# Antibody Substitutions Against a Knr4/Smi1-like Protein

The target is a Knr4/Smi1-like domain-containing protein from Cyanophyceae.

Target sequence: MFTKKLLPCTQEQVCCLEQRFGLTFPVAYQEFLLWGGICAGGLFEGSNCFYKSLPELRQGAEELLNRDEFPELLPEDAFVFLIHQGYIFWFFRTSEGDDPPVYGYEEGAAPIPYTSVPFKKLSSSFSKFLAELLEEEVGVRKRLQE

Starting antibody Fv, numbered sequentially along each chain: VH: EVQLQQSGPELVQPGASVKISCKTSGYSYFVYYKHWVKQSHGKSLEWIGGISRYDGETSYKQSFKDKATLTVDKSSSTAYMELNSLTSEDSAVYYCATGKLLYWGQGTLVTVSA VL: DILLTQSPAILSVSPGERVSFSCRASQSVRNKLHWFQQRINGSPRLLIEYASTLESGIPSRFSGSGSGTDFTLTINSVESEDIADYYCQQSREGPLTFGSGTKLEIK

Here is the predicted structure of the unmutated complex.
């Protein structure tokens, strides 16, 4: 359990975001927003992934791809849910179900041909991805307290 | 914040192999690519290659394809570089760095004694 | 491979002076030119990315300019802590390449 501030989005805020983006969020992502969509107890501190930042993230990711001269566009159904310090972003595709895979991009990939896919799959499901990050966060905090 | 900790210096004989480690500490999920860079004494920096931590895909500078082998252990957040068939020309400090070369390890000195 | 040529090899200046480092690419790298500092026994440190964007935490006395093939790093008032080697690096295409470096000395 995190001792830092944990603030969920309200159901109204989730609905507002869905109306703004013209889409329905995957169930797994709605659950994240309703758990810690404003602040997540220290998780993702230093990243742009919370309620007020979300409308800006797709443009930020597109600017990163453009400055890296990456030859492909984000899929039209991609929802960027996190940008870390302006050089990494994560997304899922809204057409890939209610617990969709998570994909990522790190600045610097375009000039060096890593050969298999333009966006690397980081996890087969959003909920599994979040659980793994929470376990890493708890482990880091325990080591810092020792 | 991200820190890269490399294994210690190596003194090896010609013809041997050496394996250098580079462990990421902190929030390792934000470290996607790791690069390896060679710096011979008093000389400039030379990119060796890079590896994706998520799927292990590699890219090498052509001159290092037969010299260096990059691997990664995702569970320990550790990348490795193995240098084979060492000669005096391989004596250098070897660095690991993150994908846009923002965070660097402290360097690993490899000395190949005659 | 894109060759980066740095000049001069050594710059010797007095504290407080303005100094400029030159980097020339063998072909256009657009703005994909980055500058690194390396102090003795230290790891390289990113100072400037994309020709002119100062990294967080880098003193404002550092600046960069140029595009295409000709690039300049400038320190507008040199301090003793700036004693180091300075490298340019391109990320326009692989393999990533570095310049030969310019050593900054303080008189």
């Amino acid at each position: 359990m995190f001792t830092k501030k944990l603030l969920p989005c309200t159901q109204e805020q989730v609905c507002c975001l869905e109306q703004r983006f013209g889409l329905t969020f995957p169930v797994a992502y709605q659950e994240f927003l309703l758990w810690g969509g404003i602040c997540a107890g220290g998780l993702f501190e230093g990243s742009n992934c919370f309620y007020k930042s979300l409308p800006e993230l797709r443009q930020g990711a597109e600017e990163l791809l453009n400055r890296d001269e990456f030859p492909e566009l984000l899929p039209e159904d991609a929802f960027v849910f996190l940008i870390h310090q302006g050089y990494i972003f994560w997304f899922f595709r809204t057409s890939e179900g209610d617990d969709p895979p998570v994909y990522g991009y790190e600045e610097g990939a375009a000039p060096i041909p890593y050969t298999s896919v333009p966006f690397k799959k980081l996890s087969s499901s959003f909920s599994k991805f979040l659980a793994e990050l929470l376990e890493e966060e708890v482990g880091v905090r325990k080591r810092l307290q020792e | 914040e991200v820190q890269l900790q490399q294994s210690g210096p190596e003194l090896v004989q010609p013809g041997a192999s050496v394996k250098i480690s580079c462990k990421t500490s902190g929030y390792s999920y934000f470290v996607y690519y790791k690069h390896w860079v060679k710096q011979s004494h008093g000389k400039s920096l030379e990119w060796i290659g890079g590896i994706s931590r998520y799927d292990g895909e590699t890219s090498y500078k052509q001159s290092f394809k037969d010299k260096a082998t990059l691997t990664v252990d995702k569970s320990s957040s550790t990348a490795y570089m193995e240098l084979n068939s060492l000669t005096s020309e391989d004596s250098a400090v070897y660095y690991c760095a993150t994908g846009k070369l923002l965070y660097w390890g402290q360097g690993t000195l490899v000395t190949v004694s005659a | 491979d894109i060759l980066l040529t740095q000049s001069p090899a050594i710059l010797s200046v007095s504290p407080g002076e303005r100094v400029s480092f030159s980097c020339r690419a063998s072909q256009s790298v657009r703005n994909k030119l980055h500058w690194f500092q390396q102090r003795i026994n230290g790891s390289p440190r990113l100072l400037i990315e994309y020709a002119s964007t100062l990294e967080s935490g880098i003193p404002s006395r550092f600046s960069g300019s140029g595009s295409g093939t000709d690039f300049t790093l400038t320190i507008n008032s040199v301090e003793s802590e700036d004693i180091a080697d300075y490298y340019c690096q391109q990320s326009r295409e692989g393999p990533l390449t570095f310049g030969s470096g310019t050593k900054l000395e303080i008189k």

All structures and binding outcomes here come from computer prediction, not from laboratory measurement.

## The heavy chain's H3 and H2 loops

The first mutant carries heavy Y103W, in CDR-H3, where the tyrosine only grazes target Q85 and Y87. With this substitution, predicted binding comes out about equal to that of the template, the best design so far, which stays unchanged. Tryptophan also just brushes Y87, so a larger ring probably has little to gain here.

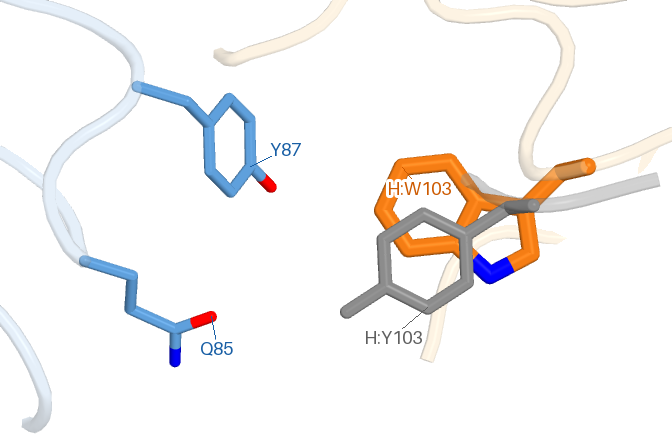
Heavy Y103W near target Q85 and Y87, with the old side chain gray, the new one orange and target residues blue. Throughout, dashed lines are the polar contacts of just the one model drawn; the discussion ignores those that don't recur across predictions.

Heavy Y54H alters a CDR-H2 ring that rests on target L122. Next to the template, this mutant is predicted to bind equally well, and it is not kept. Histidine still covers L122, which may be enough, although the pose shifts and contacts with target P111, I112 and Y114 drop away.

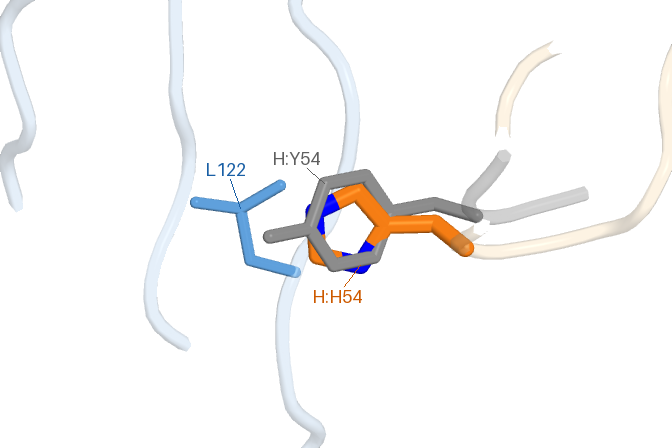
Heavy Y54H beside target L122.

Heavy E57M replaces a CDR-H2 glutamate that hydrogen-bonds to target T115 and S116 and forms a salt bridge with K120. The mutant keeps its predicted affinity, and the template stands. Methionine makes none of these bonds and hardly reaches the target. Perhaps the glutamate's bonds only just repay the cost of shedding its water.

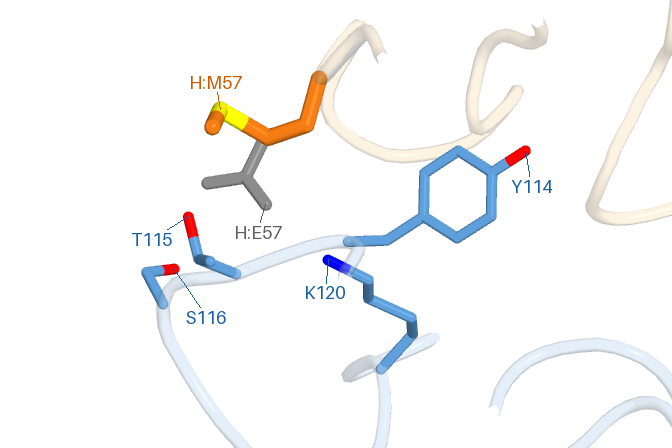
Heavy E57M with target Y114, T115, S116 and K120.

Heavy I51L changes a CDR-H2 residue in faint contact with target Y114. With leucine, computed binding is about level with the template, so isoleucine stays. Leucine has no stable contact with the target, suggesting that the original touch contributes little.

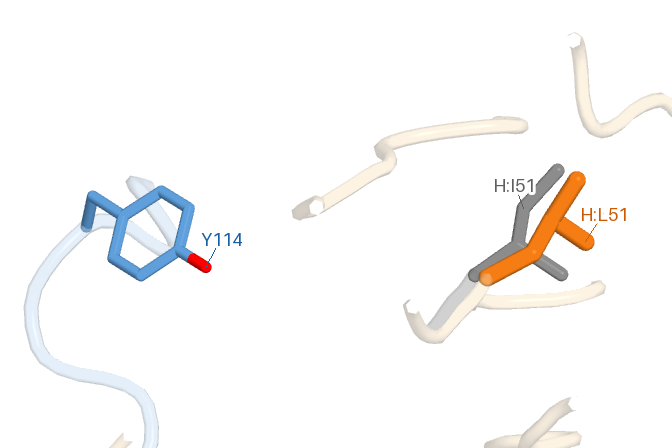
Heavy I51L near target Y114.

## Heavy and light loops around target E107, Y114 and E69

Heavy Y54R comes with light Y50N. The heavy tyrosine lies on target L122, while the light one, in CDR-L2, presses against target E107 and hydrogen-bonds to it. Next to the template, this mutant is predicted to bind far worse and is rejected. Arginine still reaches L122, but asparagine loses E107. The pose shifts, and heavy Y32 and Y33 no longer pack against target E106. Losing the light-chain ring may unseat the antibody, though the arginine could share the blame.

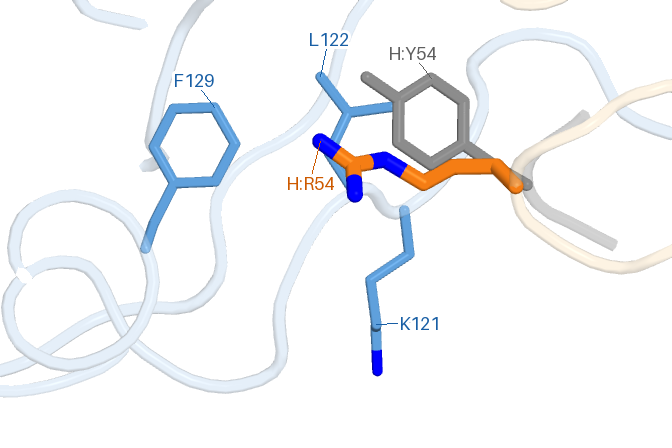
Heavy Y54R with target K121, L122 and F129.

The next mutant combines heavy Y33V and light K32D. Heavy Y33, in CDR-H1, sits against target E106, A109 and Y114, with a backbone hydrogen bond to E106. Light K32, in CDR-L1, bonds to the backbone of target R67 and D68 and lies against D68 and E69. The mutant loses predicted affinity and is dropped. Valine retains only Y114, and aspartate makes no lasting contact. Either the shrunken side chain or the negative charge facing an acidic patch could be responsible.

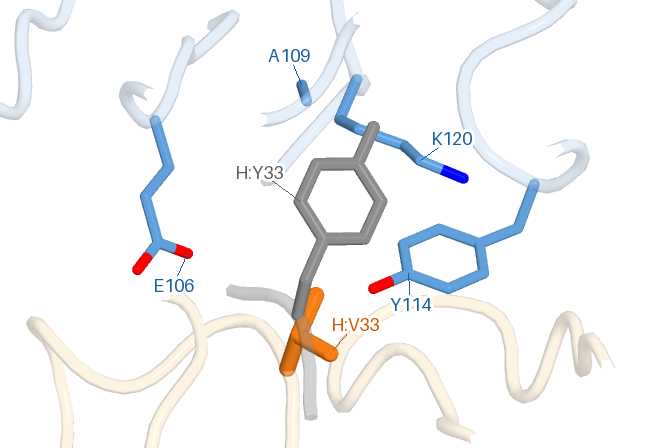
Heavy Y33V with target E106, A109, Y114 and K120.

Heavy G50V, in CDR-H2, accompanies light R92H, in CDR-L3. The glycine skims target Y114, and the arginine forms a salt bridge with target E69. With both substitutions, modelled binding comes out about equal to the template's, and neither is retained. Valine now leans on Y114, while histidine gives up the salt bridge. A gain may offset a loss, or both may be minor.

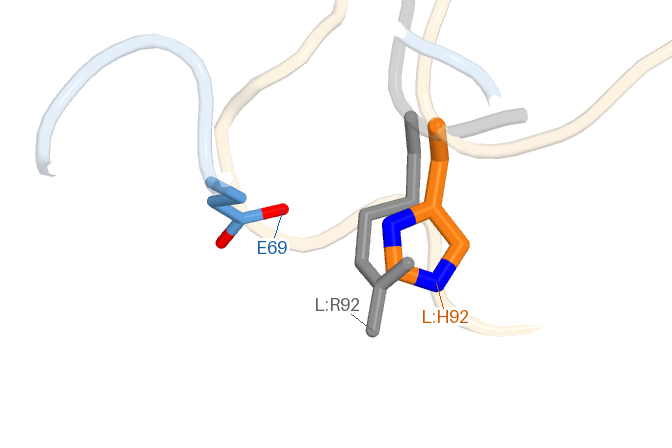
Light R92H beside target E69.

## The heavy chain along the target's loops, strands and helix

Heavy E57D is paired with heavy K100R. E57 bonds to target T115, S116 and K120, while K100, in CDR-H3, lies on target Y87 and forms a salt bridge with E107. Next to the template, this mutant is predicted to bind better, and it becomes the new template. Aspartate keeps the K120 bridge, adds a hydrogen bond to the T115 side chain and nestles against Y114 and T115. Arginine stays on Y87 without the E107 bridge. The shorter acid may fit this loop more snugly, but its effect cannot be separated from the arginine's.

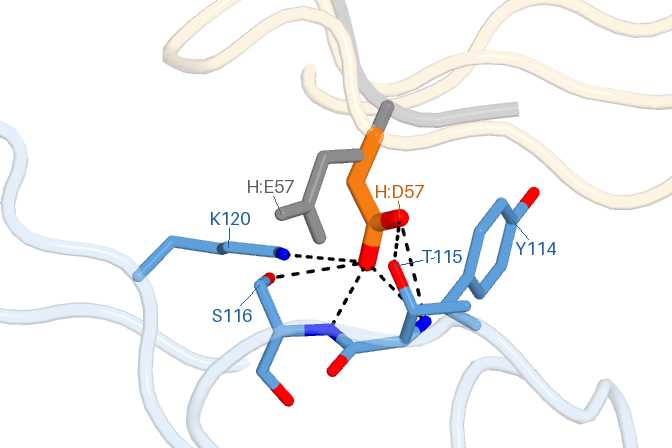
Heavy E57D with target Y114, T115, S116 and K120.

Heavy S28T comes with light E93R. The CDR-H1 serine hydrogen-bonds to target E136 through both backbone and side chain, and the CDR-L3 glutamate grazes target P111. The mutant gains predicted affinity, so both substitutions enter the template. Threonine preserves the serine's bonds, and arginine remains at the margin, so direct contacts do not explain the gain. Threonine might stiffen its loop, or the added positive charge might suit the acidic target surface.

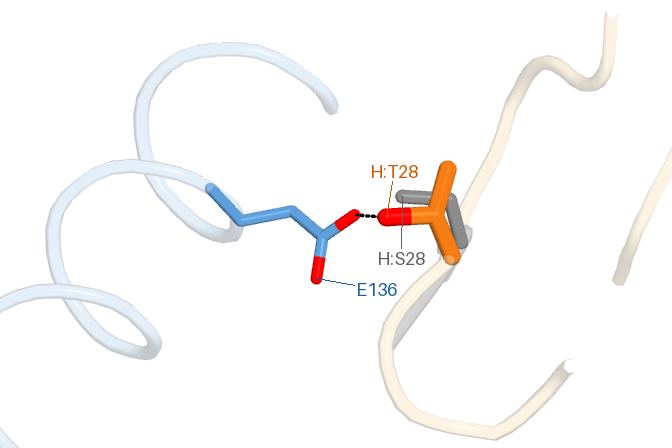
Heavy S28T beside target E136.

Heavy Y32I changes a CDR-H1 tyrosine that now lies across target I88, G104, Y105, E106 and L122 and hydrogen-bonds to W90. With isoleucine, predicted binding comes out stronger than for the template, and the substitution is carried forward. The W90 bond goes, but isoleucine covers the same strand residues, also reaches K120, and bonds to E106 through its backbone. A compact, branched hydrophobic side chain probably fits this surface better than a long ring. Here the credit belongs to a single substitution.

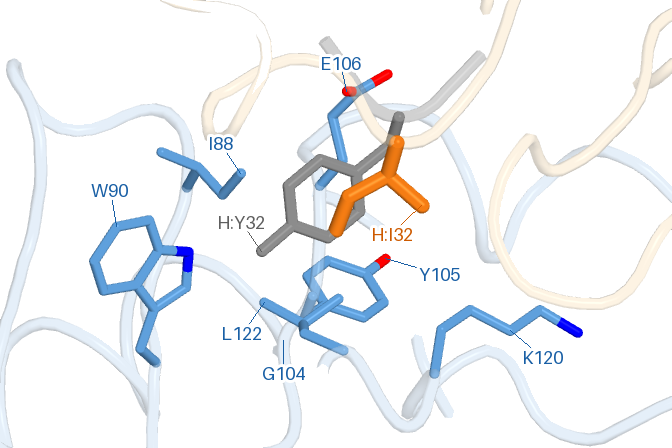
Heavy Y32I among target I88, W90, G104, Y105, E106, K120 and L122.

Heavy Y29R is combined with the reversion heavy R100K. Y29, in CDR-H1, packs against target W90 and the helix residues F129, E132, L133 and E136, hydrogen-bonding to E132. R100 rests on target Y87 and E107. Next to the template, the mutant is expected to bind equally well, and it is set aside. The new arginine keeps the hydrophobic contacts and forms salt bridges with E132 and E136, while lysine restores the E107 bridge. These exposed charge pairs seem worth no more than the contacts they replace.

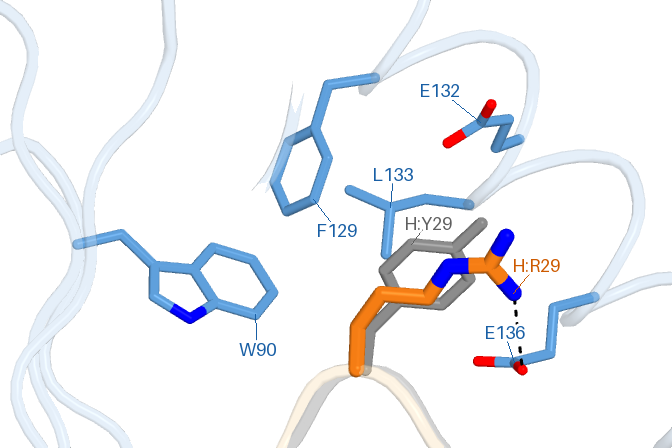
Heavy Y29R with target W90, F129, E132, L133 and E136.

Heavy F30H comes with heavy R100L. The CDR-H1 phenylalanine sits against target H84 and W90, and the arginine against target Y87 and E107. The mutant keeps its predicted affinity, leaving the template unchanged. Both new side chains touch the same partners as the old ones. Heavy position 100 may therefore need a nonpolar stretch against Y87 more than it needs a charge.

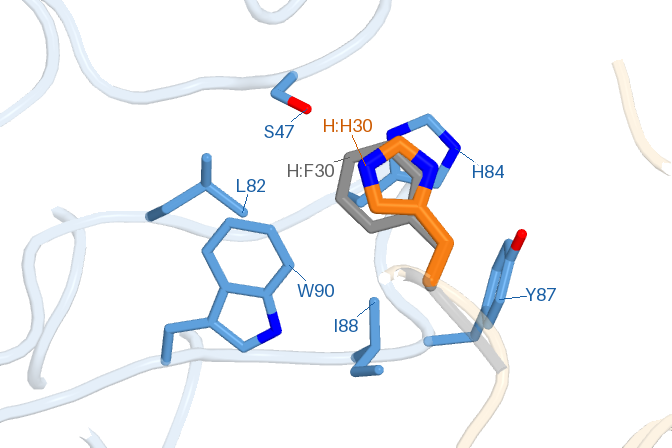
Heavy F30H with target S47, L82, H84, Y87, I88 and W90.

Heavy Y27I replaces a CDR-H1 tyrosine that hydrogen-bonds to target E137 and lies against E137 and V140. With isoleucine, computed binding is about the same as the template's, and tyrosine stays. The packing survives, and heavy Y29 trades its hydrogen bond with target E132 for one with E137. That rearrangement may make up for the missing hydroxyl.

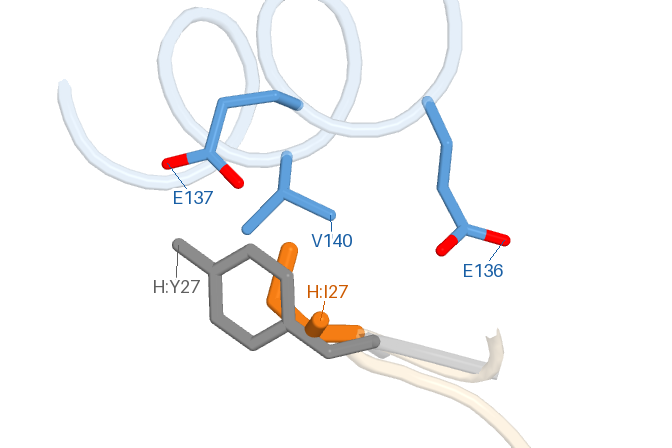
Heavy Y27I near target E136, E137 and V140.

## The surface around target E106 and Y114

Heavy I32A is paired with heavy D57E. I32 covers target I88, G104 to E106, K120 and L122, while D57 grips target Y114 to S116 and pairs with K120. Next to the template, this mutant is predicted to bind worse and is discarded. Alanine holds only E106, and glutamate keeps the salt bridge but no longer packs on Y114. Alanine is probably too small to fill the space over the strands, though undoing the aspartate may also cost something.

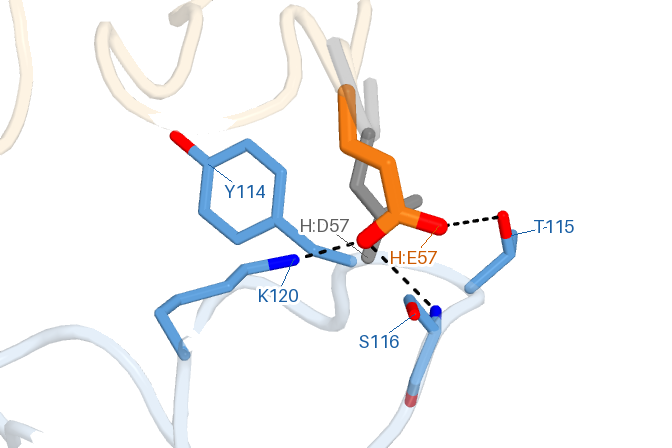
Heavy D57E with target Y114, T115, S116 and K120.

Heavy Y33S and heavy Y54G come together. Y33 lies against target E106, A109, Y114 and K120, and Y54 against target L122. The mutant loses predicted affinity, so the template keeps both tyrosines. Serine hydrogen-bonds to E106 but abandons the packing, and glycine leaves L122, merely brushing K121. The new polar bonds apparently cannot replace the surface the rings bury, although each ring's share is unknown.

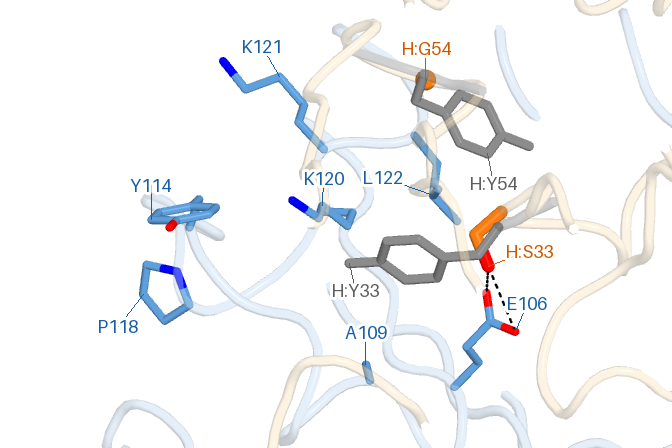
Heavy Y33S and Y54G with target E106, A109, Y114, P118, K120, K121 and L122.

Heavy S59P accompanies light Y50A. The CDR-H2 serine hydrogen-bonds to the backbone of target P113 and touches Y114, while the light tyrosine holds target E107. With these substitutions, predicted binding comes out weaker than for the template, and both are rejected. Proline packs against I112 and Y114 but cannot donate a hydrogen bond, and alanine loses E107. Both mutants lacking light Y50 fare worse, which points to that ring, but each also carries a heavy-chain substitution.

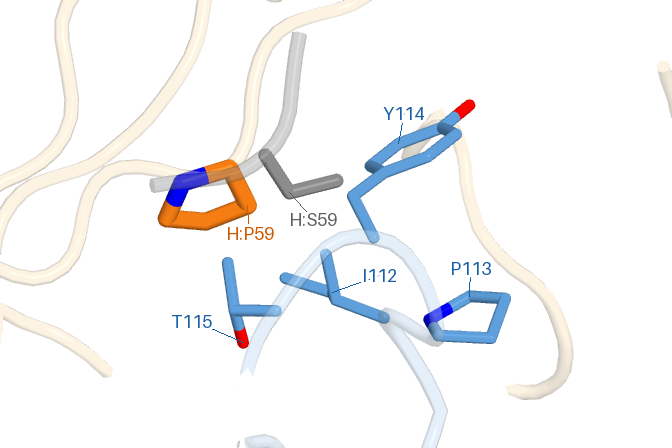
Heavy S59P with target I112, P113, Y114 and T115.

## The whole interface

The best design carries heavy S28T, Y32I, E57D and K100R, together with light E93R. It is predicted to bind far better than the starting antibody, and its modelled interface is a confident one.

Final sequence: VH: EVQLQQSGPELVQPGASVKISCKTSGYTYFVIYKHWVKQSHGKSLEWIGGISRYDGDTSYKQSFKDKATLTVDKSSSTAYMELNSLTSEDSAVYYCATGRLLYWGQGTLVTVSA VL: DILLTQSPAILSVSPGERVSFSCRASQSVRNKLHWFQQRINGSPRLLIEYASTLESGIPSRFSGSGSGTDFTLTINSVESEDIADYYCQQSRRGPLTFGSGTKLEIK

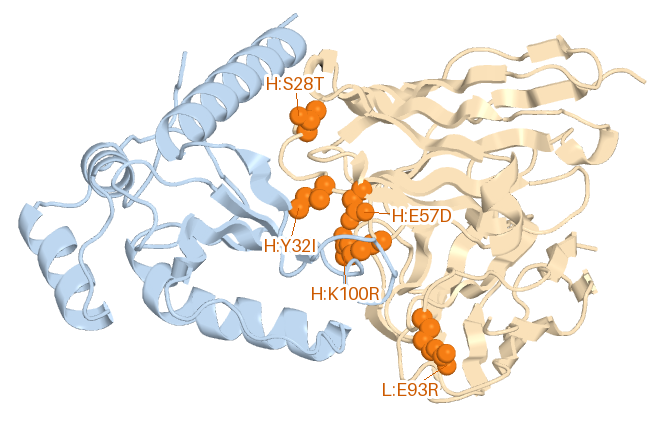
The final complex, with the target pale blue, the antibody pale orange and side chains that differ from the start as orange spheres.

The predictions favor close packing over the target's strands, most clearly isoleucine at heavy 32, between target I88, E106 and L122. They also favor keeping tyrosine at heavy 33 against E106 and Y114, a ring at heavy 54 on L122, and tyrosine at light 50 on E107. Support for these rings comes largely from paired substitutions.

Around this core, the favored design places aspartate at heavy 57 against target T115, S116 and K120, and a small hydroxyl side chain at heavy 28 on target E136. Basic light residues at 30, 32 and 92 face target E69, with another arginine nearby at light 93. Heavy 27, 29, 30 and 100 appear more tolerant, given side chains large enough to preserve their packing.

The predictions argue against shrinking heavy 32, heavy 33 or light 50, and against an acid at light 32 facing target D68 and E69. Extra salt bridges at exposed sites bring no evident predicted gain, so this target appears to reward side chains that fit its surface more than added charge pairs.